# Fitting a minibinder to an EF-hand protein

An aspartate sits on a loop of the target, placing a negative charge right beside a patch of hydrophobic side chains. The target is an EF-hand domain pair-containing protein from Trepomonas sp. PC1, possibly a single domain of it, and the binder is a helical miniprotein of 94 residues.

Target sequence: MFQKPNYEQCQKVFAQLDQDNSKLLDINEVALAFKLLGVKLGYDELEGILQIVDQDGNNQLDIDEFMHMVYICQNTKQNDLALLLFLAADKDFSGLVDPSELHNIFIKMDAEISQQEANDLASKISGTKDGLINYEQFKEMLKEIMD

Starting binder: SLEKFKERALKRLSKFEELVKNSPEGRELAKKAREAIENAKSPREAYEKVKEKEQEAVAKAKQKGEPLPFSFLLFGLFVAALYFIAKAAERENQ

This is the structural model for those sequences.
């Protein structure tokens, strides 16, 4: 079970650092926010995770993206790429990834897979119509696909 | 084609190189990967050589008994991308 970020604490820290009231934090402000929250993260680690999470590529985070980064950093384990990719996809912190999020993971790995193929794969792995998969199912799927 | 594969693979490698420009371990991995891709005679050879370089680096770091650098995790993402880029190139040749 993954830890969920503390919404009230995250909002407080976000507001303290958003000095221009833009509702966005840049990467340096995010690094300071993590220090205030007690999240241990090096700059190279932050930048790398941001590349995985930041879909619009502007290196600025709103509160939802910031909380998602906190979620990832609280739960990631050293040298576990599958876990990092799963947490990056789990935007609502539910511990489950839907077919659209699964498709995005494959796109980040430069896989040429269609949304329909991702839907079919998610249904097969989960055994359900809604195609919601947990981390263990995702990890096992990656093992089968990549070898 | 092999040229198109190398173009895509090296473009993706450039993203990794930027992320690890301040990491000596990351830069060394990137250098070895670039050489392997540029000299490869097929997409599969490129992937296998790059994966081999990853395994060598991981083994060396484990021999020292220290946690693996974060740059190695980012390199793992590149290796995953290279796998799919190579598979796409193989489909075009069928």
């Amino acid at each position: 079970m993954f830890q969920k970020p503390n919404y009230e604490q995250c909002q407080k820290v976000f507001a303290q650092l958003d000095q221009d009231n833009s509702k966005l934090l840049d990467i340096n402000e995010v690094a300071l926010a993590f220090k205030l929250l007690g999240v241990k993260l090096g700059y190279d680690e932050l930048e790398g995770i941001l590349q995985i999470v930041d879909q619009d590529g502007n290196n600025q985070l709103d509160i939802d993206e910031f909380m998602h980064m906190v979620y990832i950093c609280q739960n990631t384990k050293q040298n576990d790429l599958a876990l990092l990719l799963f947490l990056a996809a789990d935007k609502d912190f539910s511990g489950l990834v839907d077919p659209s999020e699964l498709h995005n993971i494959f796109i980040k790995m430069d896989a040429e897979i269609s949304q329909q193929e991702a839907n079919d794969l998610a249904s097969k792995i989960s055994g359900t119509k809604d195609g919601l998969i947990n981390y263990e199912q995702f990890k096992e799927m990656l093992k089968e696909i990549m070898d | 084609s092999l040229e198109k594969f190398k173009e895509r693979a090296l473009k993706r490698l450039s993203k990794f190189e930027e992320l690890v420009k301040n990491s000596p371990e990351g830069r060394e991995l990137a250098k070895k990967a670039r050489e392997a891709i540029e000299n490869a005679k097929s997409p599969r050879e490129a992937y296998e050589k790059v994966k081999e370089k990853e395994q060598e680096a991981v083994a060396k770091a484990k021999q020292k008994g220290e946690p693996l650098p974060f740059s190695f995790l980012l390199f793992g993402l590149f290796v995953a991308a290279l796998y799919f880029i190579a598979k796409a190139a193989e489909r075009e040749n069928q």

All structures and binding effects here are computed, and only experiments could confirm them. Each mutant carries replacements in the binder and is compared with the parent, the best design up to that point.

## The acidic loop and the long binding helix

The binder's fourth helix lies across the site, while its first helix supplies Arg12, which forms a salt bridge with that aspartate, the target's Asp110. If R12Q were made, would you expect a stronger or weaker binder?

Result: Much weaker, by prediction. The mutant cannot be placed reliably on the target. Glutamine can form hydrogen bonds but is neutral, so the lost charge pairing is a likely cause.

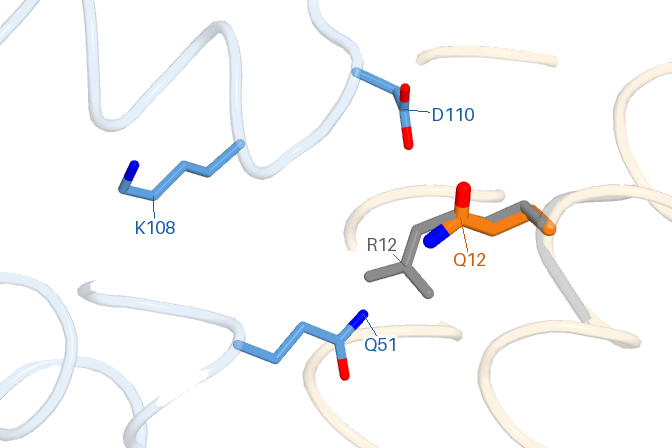
R12Q laid onto the parent's pose, with the old side chain in gray, the new one in orange, and target residues Gln51, Lys108 and Asp110 in blue. In every panel, a dashed line is a polar contact in that particular model; the text counts only contacts that most of the models share.

In a binder loop, Leu68 makes a backbone hydrogen bond to target Gln78 and rests on target Asn79, which Pro69 grazes. Binder Leu74 covers target Gly48, and Leu77 meets target Ile52 and Leu81. Assume L68H, P69Q, L74Q and L77R are introduced. Is binding predicted to drop?

Result: Yes, it is predicted to drop. No dependable bound structure emerges. Polar groups probably suit this largely nonpolar surface poorly, though no single replacement can be blamed.

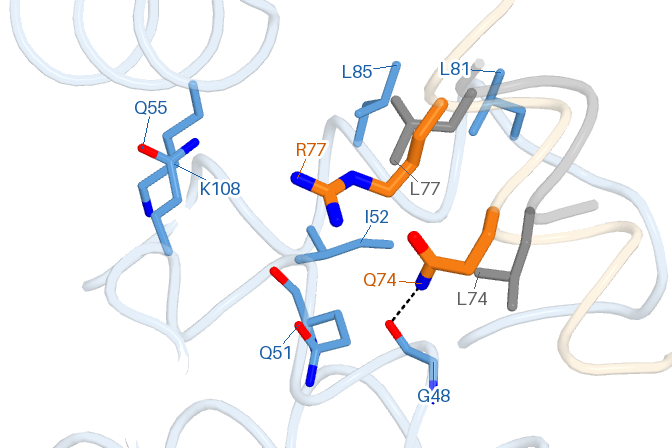
L77R and L74Q with target residues Gly48, Gln51, Ile52, Gln55, Leu81, Leu85 and Lys108.

Binder Phe70 lies against target Glu45 and Ile49, and Ala88 against target Glu112. Is the mutant with F70M and A88E a stronger or weaker binder than the parent?

Result: Weaker, as computed, and its contacts are uncertain. Losing the aromatic ring may cost packing, or the new glutamate may repel target Glu112.

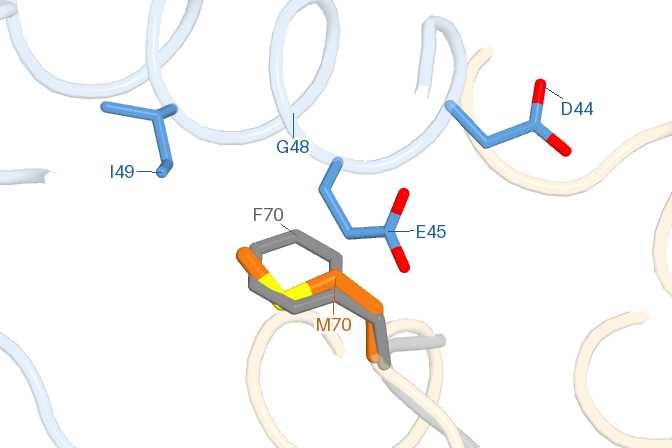
F70M with target residues Asp44, Glu45, Gly48 and Ile49.

The parent is still the starting design, with Arg12 bridging to target Asp110. Is binding enhanced by R12H?

Result: No, predicted binding is diminished, and the placement is again unclear. Histidine is shorter and mostly neutral, so this and the glutamine mutant both suggest a need for a long, positive side chain.

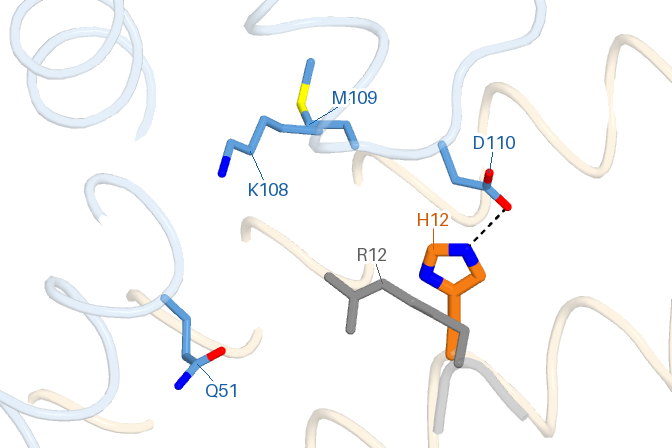
R12H with target residues Gln51, Lys108, Met109 and Asp110.

## The hydrophobic patch and its borders

Binder Ala80 touches target Met109 and Met146. Does A80I leave the affinity unchanged?

Result: No, predicted affinity increases. Ile80 keeps both methionines and also reaches target Leu81, probably filling space that alanine leaves empty. A80I is carried forward.

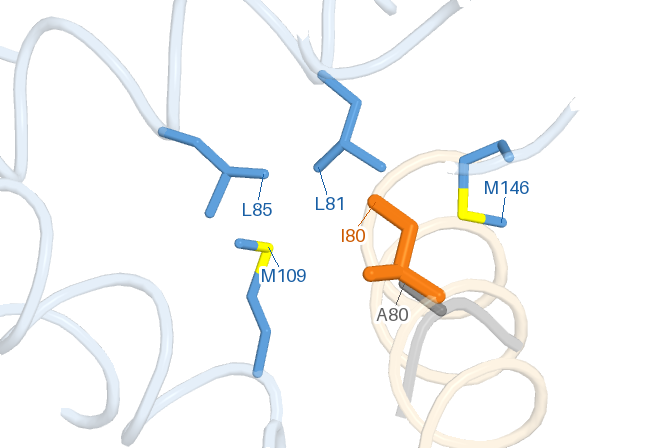
A80I with target residues Leu81, Leu85, Met109 and Met146.

Where the fourth helix begins, binder Pro69 brushes target Asn79 and Phe70 leans on target Glu45 and Ile49. Would P69I with F70L compromise the binder's hold?

Result: Yes, the predicted hold is severely compromised. There are no trustworthy contacts to inspect, but proline may steady the loop, and leucine offers less surface than phenylalanine.

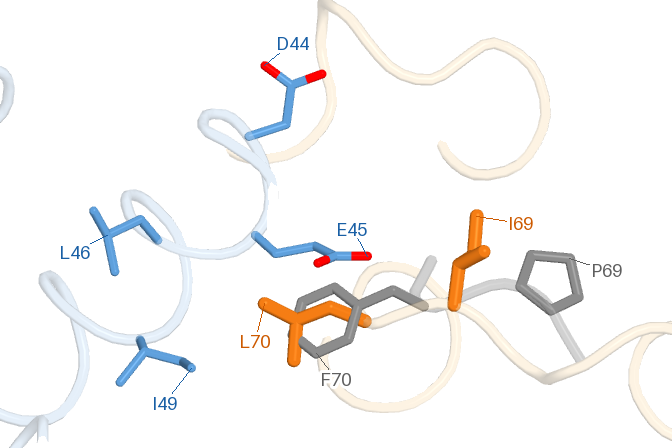
F70L and P69I with target residues Asp44, Glu45, Leu46 and Ile49.

The same Pro69 and Phe70 can both become leucine. If P69L and F70L were made, would you call the result a stronger or weaker binder?

Result: Far weaker in the prediction, with no settled binding mode. Both double mutants remove the proline and the ring, so the effects of those losses cannot be separated.

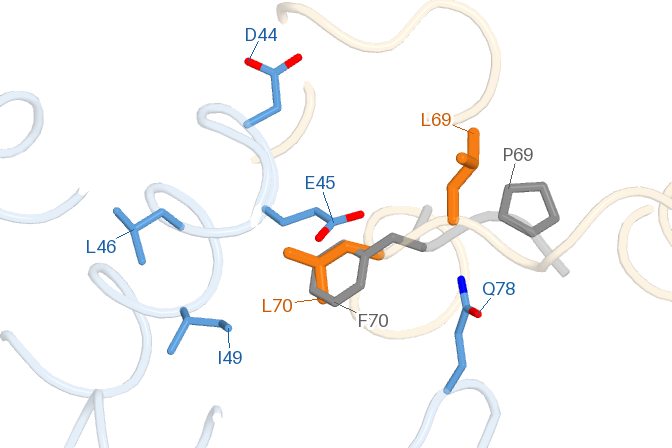
F70L and P69L with target residues Asp44, Glu45, Leu46, Ile49 and Gln78.

Binder Arg8 forms a salt bridge with target Glu112, while Phe84 nestles among target Phe106, Met109, Asp110, Ala111 and Ile145. Assume R8E and F84I are introduced. Is binding predicted to drop?

Result: Yes, it is predicted to drop steeply. The complex is too uncertain to read. The reversed charge may repel the acidic loop, and isoleucine may underfill the ring's pocket.

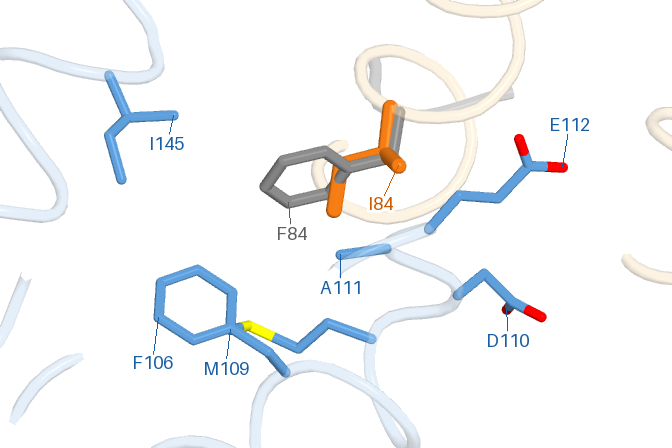
F84I laid onto the parent's pose, with target residues Phe106, Met109, Asp110, Ala111, Glu112 and Ile145.

In this parent, Leu68 still contacts target Gln78 and Asn79, and Leu77 rests on target Ile52. Is the mutant with L68P and L77Y a stronger or weaker binder than the parent?

Result: Much stronger, by prediction. Tyr77 keeps target Ile52, adds target Leu85 and hydrogen-bonds to the backbone of target Lys108. Pro68 stays on target Asn79 without the bond to Gln78, and binder Arg8 gains a salt bridge to target Asp110. Tyrosine plausibly pairs broad packing with a polar anchor, while proline may stiffen the loop. Either could explain the gain, and both are carried forward.

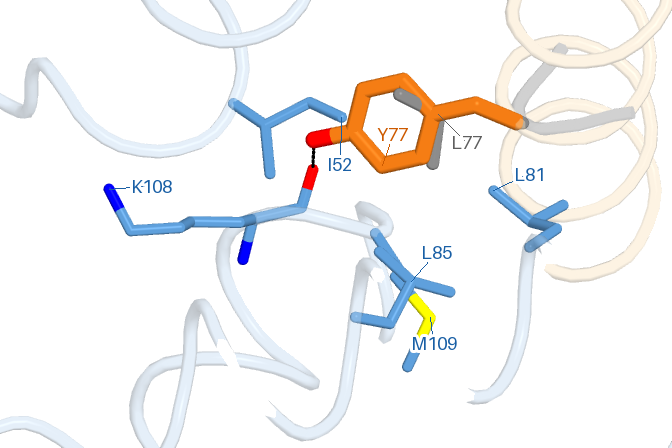
L77Y with target residues Ile52, Leu81, Leu85, Lys108 and Met109.

## The rim of the site

Binder Tyr83 lies on target Ile145 and Met146 and hydrogen-bonds to the Ile145 backbone. Binder Ile85 touches target Asp110. Is binding enhanced by Y83M with I85E?

Result: No, predicted binding is greatly diminished, and no reliable arrangement is found. Methionine lacks the bonding hydroxyl, and glutamate would put like charges side by side. Both may contribute.

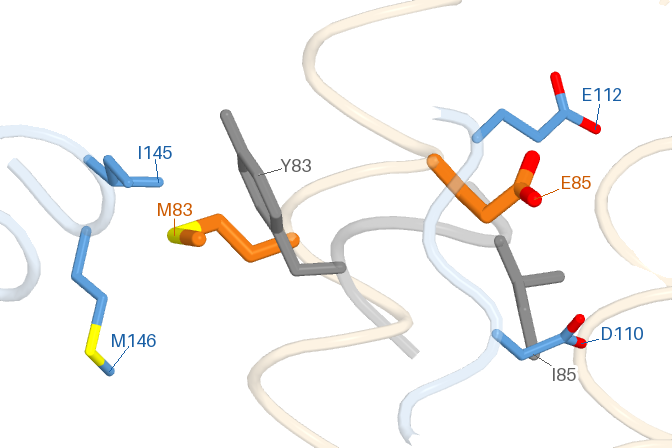
Y83M and I85E with target residues Asp110, Glu112, Ile145 and Met146.

Tyr47, on the binder's third helix, meets target Met146, and Leu74 covers target Gly48. Binder Ala88 touches target Glu112, which Arg91 only skims. Do Y47A, L74N, A88I and R91Q leave the affinity intact?

Result: No, computed affinity falls sharply. Without a credible complex the cause stays open, although lost packing at binder positions 47 and 74 or crowding at 88 would be plausible.

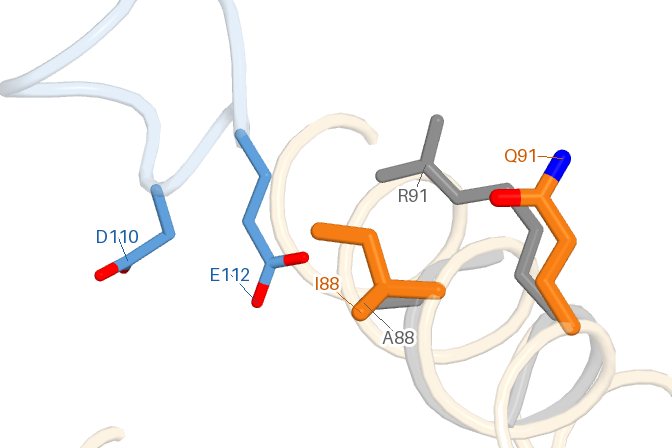
A88I and R91Q laid onto the parent's pose, with target residues Asp110 and Glu112.

Binder Glu18 (first helix), Lys21 (the following loop) and Ala36 (second helix) make no lasting contact with the target, while Ile85 sits against target Asp110. Would E18Y, K21R, A36I and I85K compromise the hold?

Result: Unlikely; the hold is predicted to tighten. Tyr18 hydrogen-bonds to target Glu47, and Arg21 forms a salt bridge with it. Lys85 keeps the packing on target Asp110 and adds a salt bridge, while Ile36 stays out of contact. Elsewhere, binder Pro68 gains a backbone hydrogen bond to target Asn79, Tyr77 reaches target Met109, and Arg8 loses its salt bridges. Better pairing with the acidic rim is a likely explanation, though no replacement is tested alone. All four are carried forward.

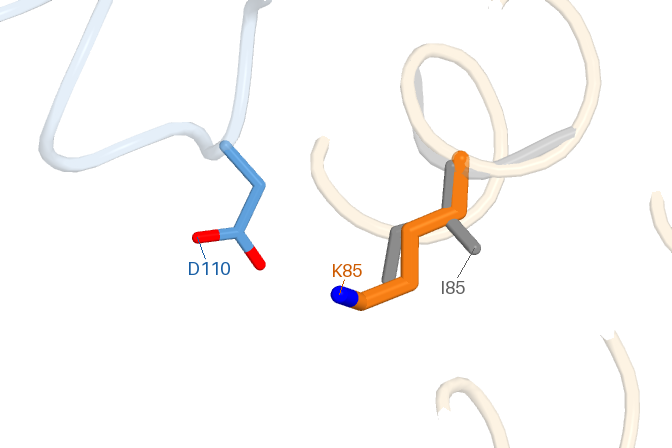
I85K with target residue Asp110.

## The central contacts and their neighbours

Binder Leu19 lies on target Glu47, Gly48 and Gln51, and Leu73 on target Asn79, Leu81 and Leu84. Binder Tyr77 and Ile80 share the patch around target Leu81 and Met109. If L19N, L73E, Y77L and I80M were made, would you expect a stronger or weaker binder?

Result: Far weaker, as modelled. Asn19 hydrogen-bonds to target Gln51 and Glu73 to the backbone of target Asn79, but each gives up its other packing partners. Leu77 only grazes the patch and lacks the bond to target Lys108, although Met80 adds target Leu85. Binder Tyr18 and Pro68 also lose their hydrogen bonds. The new contacts apparently cannot repay what is lost.

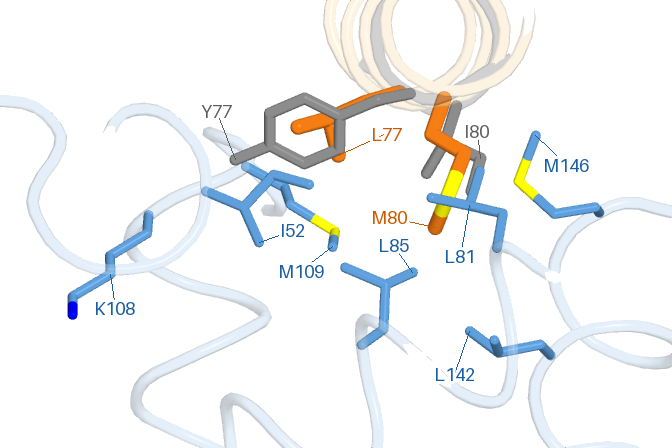
Y77L and I80M with target residues Ile52, Leu81, Leu85, Lys108, Met109, Leu142 and Met146.

Binder Arg12 still pairs with target Asp110, and Phe84 occupies the pocket by target Phe106 and Ile145. Assume R12M and F84Y are introduced. Is binding predicted to drop?

Result: Yes, it is predicted to drop heavily, leaving the contacts unresolved. Loss of charge fits the earlier Arg12 mutants, and the added hydroxyl may also be hard to bury.

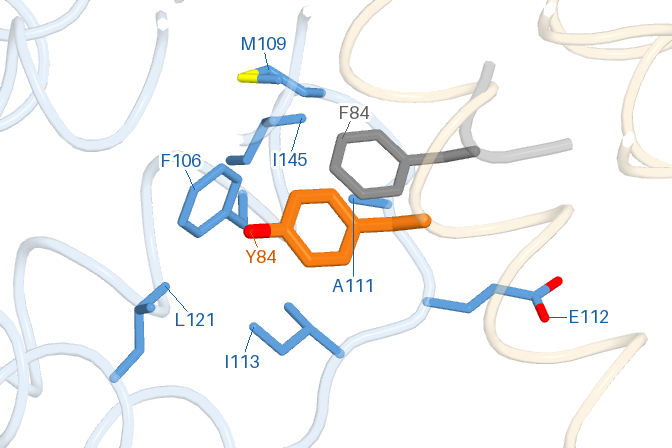
F84Y with target residues Phe106, Met109, Ala111, Glu112, Ile113, Leu121 and Ile145.

Binder Pro68 touches and hydrogen-bonds to target Asn79, and Phe84 remains in its pocket. Is the mutant with P68L and F84L a stronger or weaker binder than the parent?

Result: Weaker, by prediction. Leu84 keeps target Met109 and Ala111 but loses Phe106, Asp110 and Ile145. Leu68 touches target Asn79 without the hydrogen bond. Binder Tyr77 also loses its bond to target Lys108, and Ala81 its contact with target Asp110. An underfilled pocket, a looser loop or both could be responsible, and the parent stays.

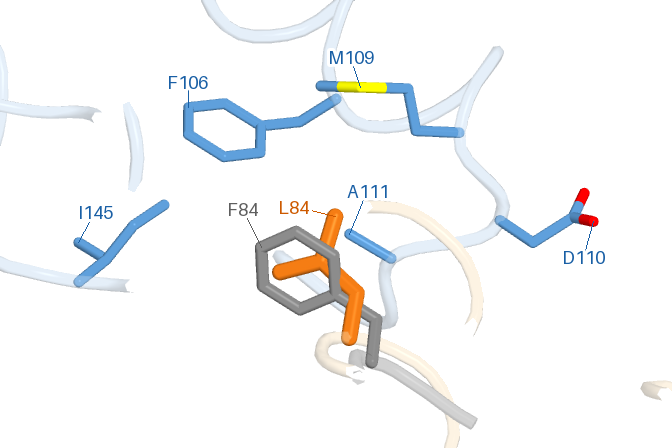
F84L with target residues Phe106, Met109, Asp110, Ala111 and Ile145.

## The whole interface

The best design carries E18Y, K21R, A36I, L68P, L77Y, A80I and I85K. It is predicted to bind far better than the start, and its interface is modelled with confidence.

Final binder: SLEKFKERALKRLSKFEYLVRNSPEGRELAKKAREIIENAKSPREAYEKVKEKEQEAVAKAKQKGEPPPFSFLLFGYFVIALYFKAKAAERENQ

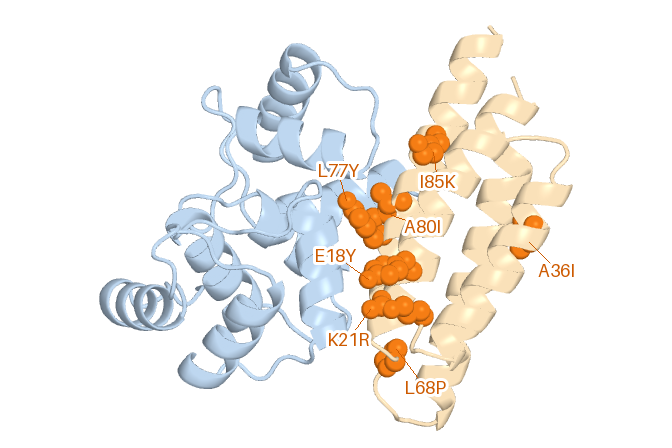
The final complex, with the target in pale blue, the binder in pale orange, and side chains that differ from the start as orange spheres.

The predictions favor a binder whose fourth helix fills the target's hydrophobic patch. Isoleucine does better than alanine at position 80. Combined replacements support tyrosines at 77 and 83, which pack while bonding to the target backbone, phenylalanines at 70 and 84, and leucines at 19, 73 and 74. Prolines at 68 and 69 appear to suit the loop leading into that helix.

Around this core, the predictions favor partners for the target's acids: Arg12 and Lys85 for target Asp110, and Tyr18 and Arg21 for target Glu47. Of these, only Arg12 is supported by single replacements. They argue against neutralizing Arg12, facing the acidic loop with glutamates, shrinking the aromatic side chains, or trading the packing leucines for polar residues.